Editing a minibinder against a Chloroflexota STAS domain

The target is a STAS domain-containing protein from Chloroflexota, possibly just one domain of it. The structures and outcomes here come from a prediction model, not from measurement, and real binding may differ.

Target sequence: MSDSESSICLHPNGYIEVIFRGVVRSSRLAELIEEAQRLSEKYSSINVLIDGRNGATSRTARSFSTMMRMGRFPNVTQLIILTTDDPARIDAIRGPGVVTSILTSALGFRPIYTSDEAEARRLAAKK

Starting design: MSAIAKFFLELYIDDEEEAKDVEEEIKKFIKWLKKMIRKYKKKDKKKYKKYKRRLKEFYKSLMKTFKDNKEGRKELEKLFKED

Co-folded model of the target and the binder:
């Protein structure tokens, strides 16, 4: 499955929705994150939902550094990661503890991970 | 290659350029936080305190990560002291 099928939009319920398909290479991730920045600038506060049930970022330094860029988006107030309920998948997406800790400190909030789509969408729409 | 980049090369990545990209983003983030602190210092006390707290927490997170890497900590100290 090609990561070119990954997408980003402003969801009608007022959050940025990113859908990952396949293994998301760092160049595609950078495109998605850049578009998320542009969308977020239209709002004083907005959440981002990342749907990683059918795709995930590659585990490279460039992917990690690209995700760190979101810490410089002042209008993004929360990141919700929708994934499968497989604990091994959640750990793979979250990465090593040191990577997660650095990312959290750069973001200024702790990302929320859930396998419950309804919960994820409710949290993303929360003001 | 810097001790910061070597740490990430060994921990998570086996590509030197990608490990250097992590170091560059750390530098950019520190600079950006300092810019936000300067921007709000006399304009918005709440945001000024927010970004000072974020810089402090980022520093703590990195020092904890590099607790067993003296050269990495020395390099990070330089980055946090730069203007």
């Amino acid at each position: 499955m090609s990561d070119s099928e990954s997408s980003i939009c402003l969801h009608p319920n007022g959050y940025i929705e990113v859908i990952f398909r396949g293994v998301v290479r760092s160049s595609r991730l950078a495109e998605l994150i850049e578009e998320a920045q542009r969308l977020s600038e239209k709002y004083s506060s907005i959440n981002v939902l990342i749907d990683g049930r059918n795709g995930a970022t590659s585990r490279t330094a460039r992917s990690f550094s690209t995700m760190m860029r979101m810490g410089r988006f002042p209008n993004v107030t929360q990141l919700i990661i929708l994934t499968t309920d497989d604990p091994a998948r959640i750990d793979a997406i979250r990465g090593p503890g040191v990577v997660t800790s650095i990312l959290t400190s750069a973001l200024g909030f702790r990302p929320i991970y859930t396998s419950d789509e309804a919960e994820a969408r409710r949290l993303a729409a929360k003001k | 290659m810097s001790a910061i980049a070597k740490f990430f090369l060994e921990l998570y990545i086996d590509d030197e350029e990608e490990a250097k990209d992590v170091e560059e983003e750390i530098k950019k983030f520190i600079k950006w936080l300092k810019k936000m602190i300067r921007k709000y210092k006399k304009k918005d006390k709440k945001k000024y305190k927010k970004y000072k707290r974020r810089l402090k927490e980022f520093y703590k997170s990195l020092m904890k990560t590099f607790k067993d890497n003296k050269e990495g900590r020395k390099e990070l100290e330089k980055l946090f002291k730069e203007d």

The starting design is an 83-residue minibinder that meets the target with three helices. Residues below are the binder's unless marked as the target's. On helix 1, F8, L11 and Y12 cover a mostly hydrophobic patch including target F64, V98, V99 and I102. Helix 2 runs along a target helix: E18 and D21 form salt bridges with target R62, V22 rests on target A61 and F64, E25 pairs with target R72, and F29 and W32 lie against that same arginine. On helix 3, R54 hydrogen bonds to the target backbone, while F58, L62 and T65 lie along target I102 to A106. This design serves as the current lead until a candidate beats it.

In the model, F29Q makes the binder stickier toward the target. The phenylalanine on helix 2 lies against target G71, R72 and A106. Glutamine keeps touching target A106 and adds hydrogen bonds to the backbone of target G71 and A106. Elsewhere, Y12 reaches target F64 and S61 bonds to the backbone of target S101, though E18 loses its salt bridge. The likely lesson is that exposed backbone suits an amide better than a ring that cannot form such bonds. F29Q is carried forward in the current lead.

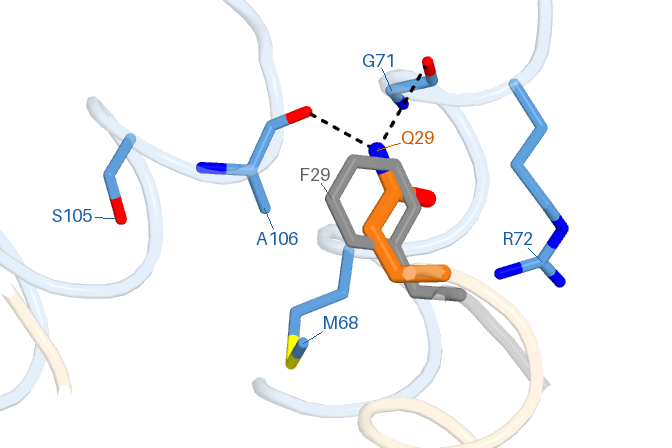
F29Q beside target G71, R72 and A106, with the old side chain gray, the new one orange and target residues blue. Here and below, any dashes link polar atoms that lie close in one sampled model; the discussion ignores those that don't recur across predictions.

Carrying E25T, the binder is predicted to be weaker than the current lead. Glutamate stretches across target S65, M68 and R69 to its salt bridge with target R72. Threonine hydrogen bonds to target S65 and still meets target M68, but reaches neither arginine. A local hydrogen bond apparently cannot replace that length and charge.

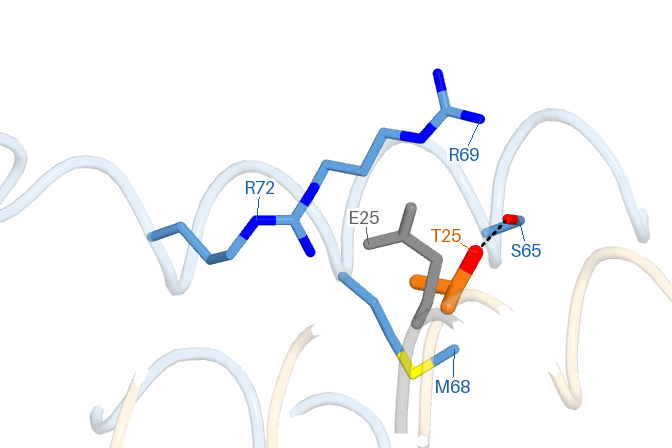
E25T with target S65, M68, R69 and R72.

The computed binding call for Q29W is a large loss. Tryptophan touches target M68, G71, R72 and A106 and bonds to the backbone of target M68, but glutamine's bonds to target G71 and A106 disappear. Wider contact does not help, perhaps because the indole is too bulky for this spot.

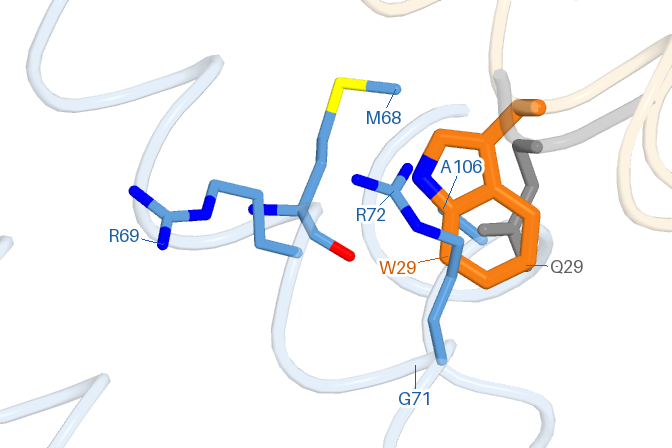
Q29W among target M68, G71, R72 and A106.

D14E+R54Y is expected to leave the binder far less sticky. D14, in the loop after helix 1, sits against target T60 and A61 and bonds to the latter's backbone; the longer glutamate finds no steady contact. R54 bonds to the backbone of target G71, A106 and L107, whereas tyrosine only leans on target G108. Both sites lose hydrogen bonds, so this candidate cannot apportion the damage.

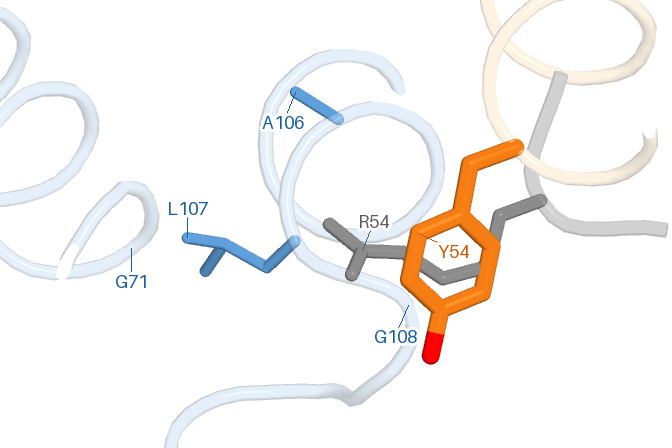
R54Y near target G71, A106, L107 and G108.

With E18N+S61K, the binder is modelled as weaker than the current lead. Position 18 on helix 2 shifts from target R62 to target R59 and A61, bonding to the latter's backbone. On helix 3, S61 hydrogen bonds to target S101 and S105 and to the backbone of target S101; lysine keeps only the side-chain bond to target S101. Both edits make the binder more positive against an arginine-rich face, which may count against them.

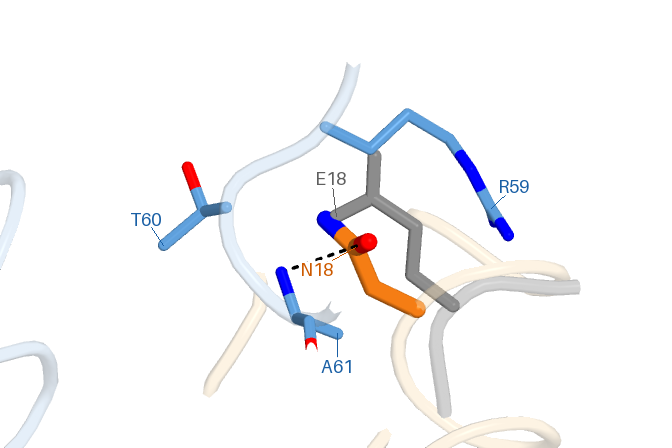
E18N near target R59, T60 and A61, with the old binder laid onto the new pose.

For A19S+E25R, the predicted call is a large loss. The model cannot place this binder on the target with confidence, so there are no new contacts to read. A19 only grazes target A61, while E25 pairs with target R72. Repulsion from a new arginine facing target R69 and R72 is a plausible cause, though the edits are not separated here.

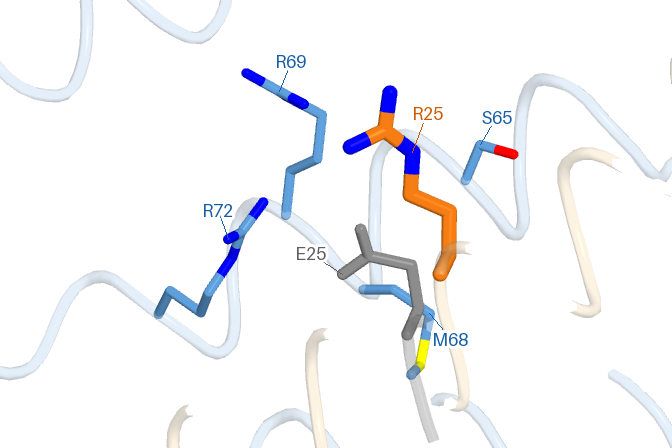
E25R with target S65, M68, R69 and R72.

F8I+L62F lowers the binder's modelled stickiness. F8 and L62 both rest on target I102, from helices 1 and 3. Isoleucine at 8 loses that contact and merely brushes target A61, while phenylalanine at 62 keeps it. Q29 also loses its bond to target G71. Moving the ring from one helix to the other seems not to preserve the fit.

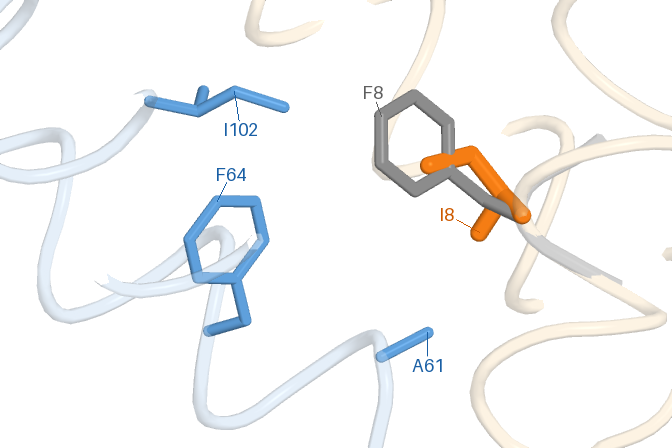
F8I with target A61, F64 and I102.

Carrying L33Y+E57R, the binder is expected to bind about as well as the current lead. L33 on helix 2 has no steady target contact, but tyrosine reaches the backbone of target S105 and A106 and hydrogen bonds there. Position 57 stays at the fringe of target S105. Meanwhile Q29 and R54 lose their bonds to target A106, and R54 its bond to target G71, so the new bonds may simply replace old ones. Neither edit is kept.

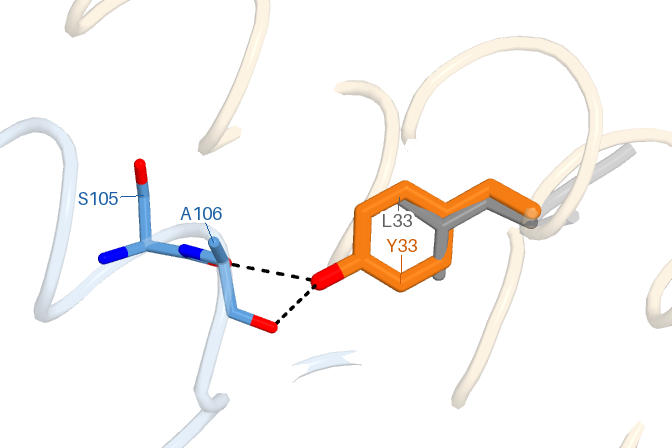
L33Y beside target S105 and A106.

The computed call for D14H+W32D is a loss. Histidine gives up the bond from D14 to target A61 and only skims target R59 and T60. W32 on helix 2 covers target R72 and P74, while aspartate touches only the arginine, and K28 now sits close to that like charge. An acid beside an arginine sounds attractive, but may not repay the lost ring surface; the loop edit could matter as much.

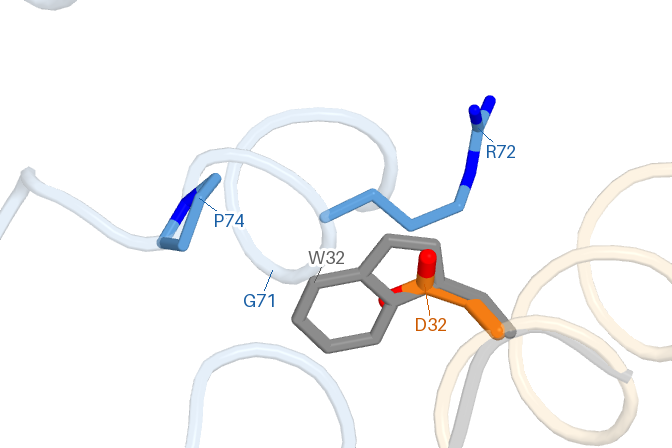
W32D near target G71, R72 and P74.

In the prediction, R54D makes the binder much less sticky. The hydrogen bonds to the backbone of target G71, A106 and L107 vanish, and aspartate hardly reaches target S105 and G108. Target A106 and L107 close a helix, where free carbonyls typically welcome a positive hydrogen-bond donor. A short acid has neither the reach nor the chemistry, which probably explains the drop.

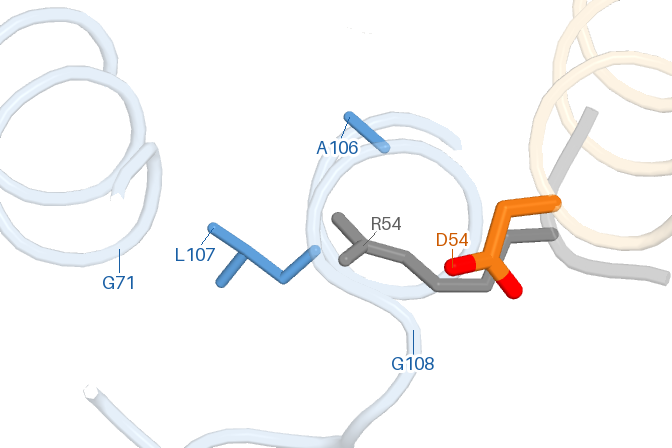
R54D with target G71, A106, L107 and G108.

With V22T+E25G, the binder is predicted to be far weaker than the current lead. Threonine at 22 keeps target F64 but loses target A61. Glycine at 25 removes the salt bridge and leaves only faint contact with target F64, S65 and M68. Glycine also tends to loosen helices, so helix 2 may suffer in both stability and grip.

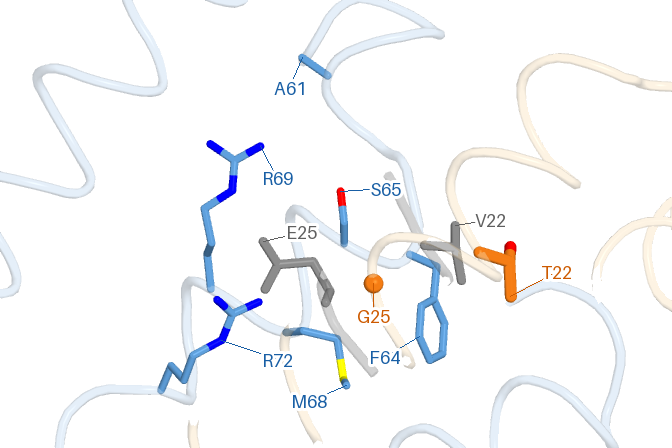
V22T+E25G along target A61, F64, S65, M68 and R72.

The modelled call for Q29H is essentially no change. Histidine keeps the backbone bond to target A106 and trades the one to target G71 for a bond to target R72. Alongside phenylalanine and tryptophan, this suggests that position 29 prefers a polar side chain of moderate size, with some freedom in its partners. Glutamine stays.

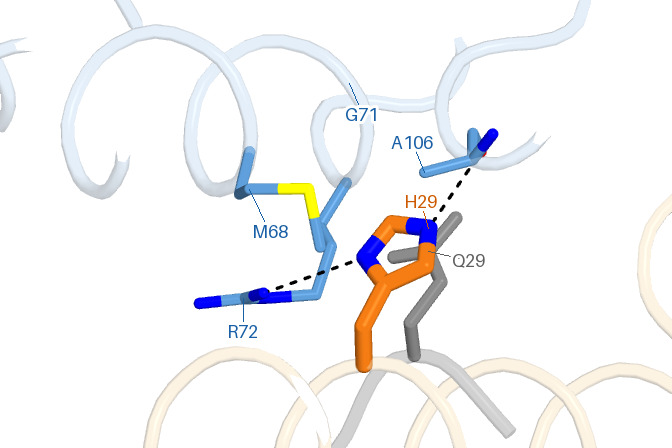
Q29H among target M68, G71, R72 and A106.

E25R+F58M is computed to make the binder far less sticky. Again no reliable bound arrangement emerges. In the current lead, F58 on helix 3 lies across target M68, S105 and A106, but what methionine does there cannot be read. Both candidates containing E25R behave this way, which casts suspicion on the charge reversal.

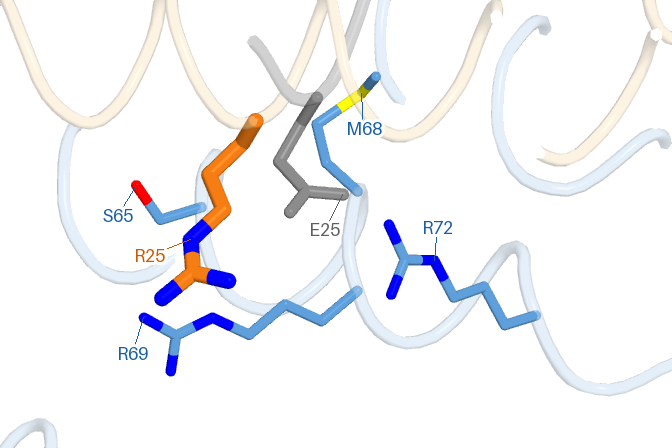
E25R with target S65, M68, R69 and R72.

Carrying D15N+T65A, the binder is predicted to be about level with the current lead. Loop position 15 goes from no steady contact to a glancing one with target R59. On helix 3, alanine at 65 keeps target I102 but lets go of target V98, and E18 regains its salt bridge with target R62. These edge positions appear tolerant, unless opposing effects cancel. The edits are not kept.

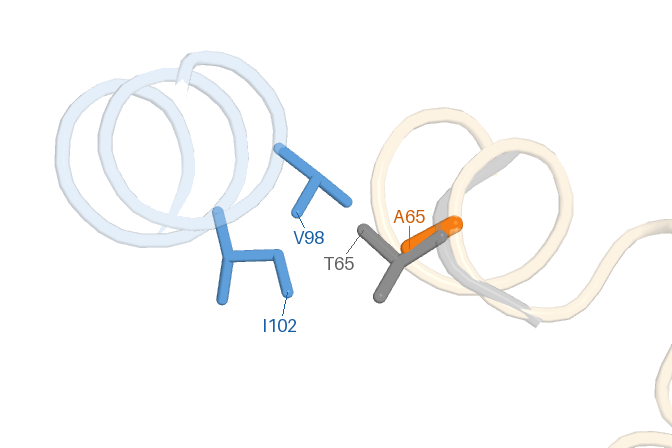
T65A beside target V98 and I102.

The expected call for Y12Q+E57Y is a loss. Y12 spreads over target R59, T60, A61, F64 and P96, while glutamine offers only a bond to the backbone of target A61. Tyrosine at 57 adds contact with target T104 and S105. Losing the ring at 12 is the likelier cause, though it is not isolated.

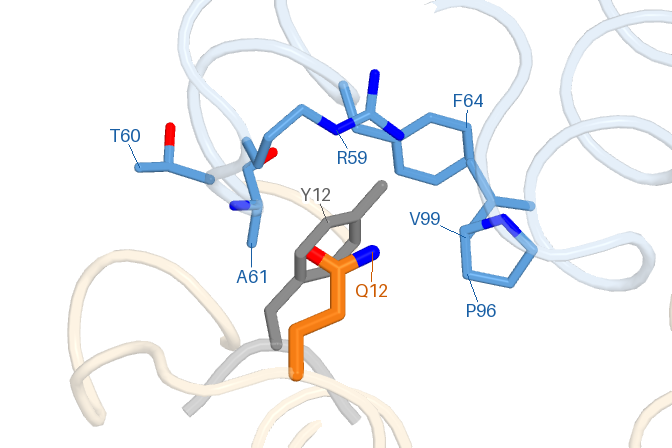
Y12Q near target T60, A61, F64 and P96.

On its own, R54Y makes the modelled binder much less sticky. Tyrosine again touches target G108 without replacing arginine's backbone bonds, and Y12 slips off target A61 and F64. This edit is therefore enough for a drop like that of D14E+R54Y, leaving the effect of D14E unknown. Neither an acid nor an aromatic stands in for this arginine.

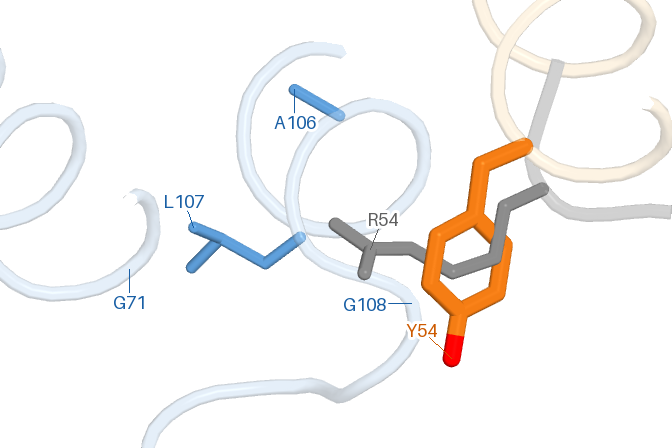
R54Y near target G71, A106, L107 and G108.

With F58P+S61G, the binder is expected to be far weaker than the current lead. Proline keeps only target S105, abandoning target M68 and A106, and glycine loses the hydrogen bonds to target S101 and S105. Both residues are poor helix formers, so a disturbed helix 3 may compound the missing contacts.

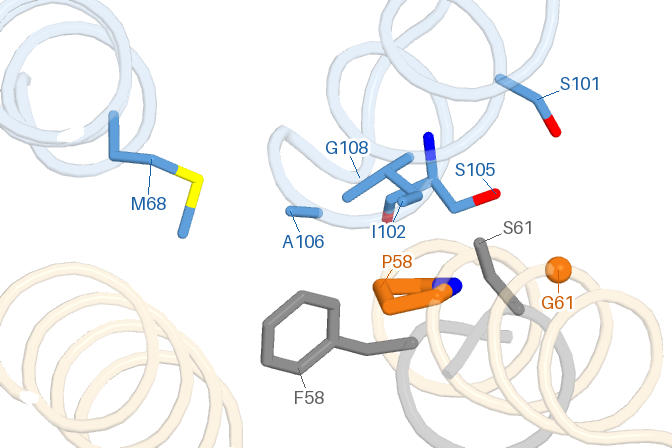
F58P+S61G facing target M68, S101, S105 and A106.

The predicted call for A19S alone is no appreciable change. Serine, like alanine, only grazes target A61, and it is not kept. This points to E25R as the source of the large loss in A19S+E25R.

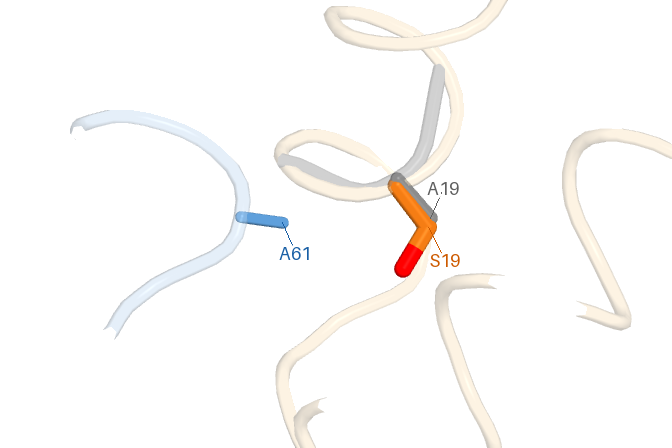
A19S beside target A61.

In the model, Y12F+K28L makes the binder stickier toward the target. Phenylalanine keeps target T60, A61 and F64, and exchanges target R59 and P96 for target V99. Leucine at 28 on helix 2 lies against target R72 as lysine does, but without the like charge. Q29 trades its earlier backbone bonds for one to target M68. A less polar ring on a hydrophobic patch and relief of repulsion are both plausible reasons, and neither edit can claim the credit alone. Both are carried forward.

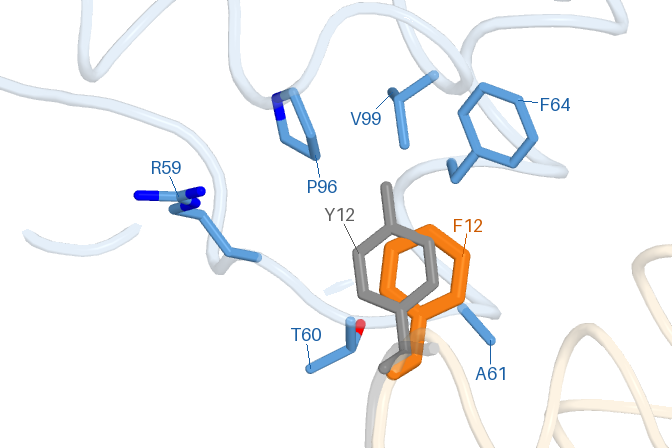
Y12F with target T60, A61, F64 and V99.

The best design overall is Y12F+K28L+F29Q. It is predicted to bind far better than the starting design, and its interface is modelled with confidence.

Final design: MSAIAKFFLELFIDDEEEAKDVEEEIKLQIKWLKKMIRKYKKKDKKKYKKYKRRLKEFYKSLMKTFKDNKEGRKELEKLFKED

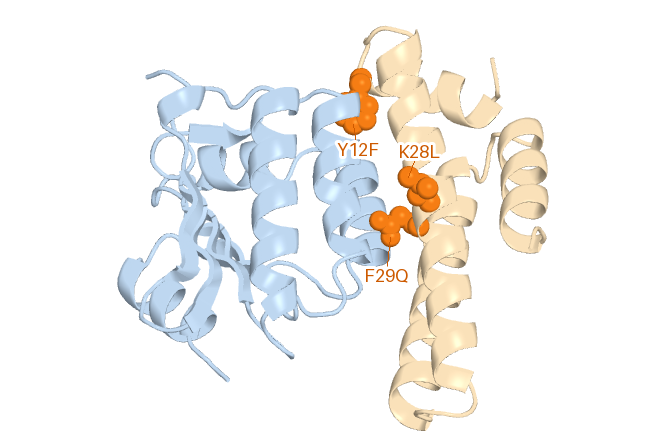
The whole final complex, with the target pale blue, the binder pale orange and the side chains that differ from the start as orange spheres.

The predictions favor a binder that matches each part of this target's surface. The clearest needs are arginine at 54 for the backbone of target G71, A106 and L107, glutamate at 25 for target R72, and a moderate polar side chain, glutamine or histidine, at 29. Evidence from paired edits is less direct, but supports aromatic rings at 8, 12, 32 and 58, a nonpolar side chain at 28, and short hydrogen bonders at 14 and 61. The best design also keeps E18 and D21 against target R62, V22 on target F64 and L62 on target I102. Positions 15, 19 and 65 appear more forgiving. The predictions disfavor shortening residue 25 or reversing its charge, placing a large aromatic at 29, replacing R54, and putting proline or glycine into the contacting helices.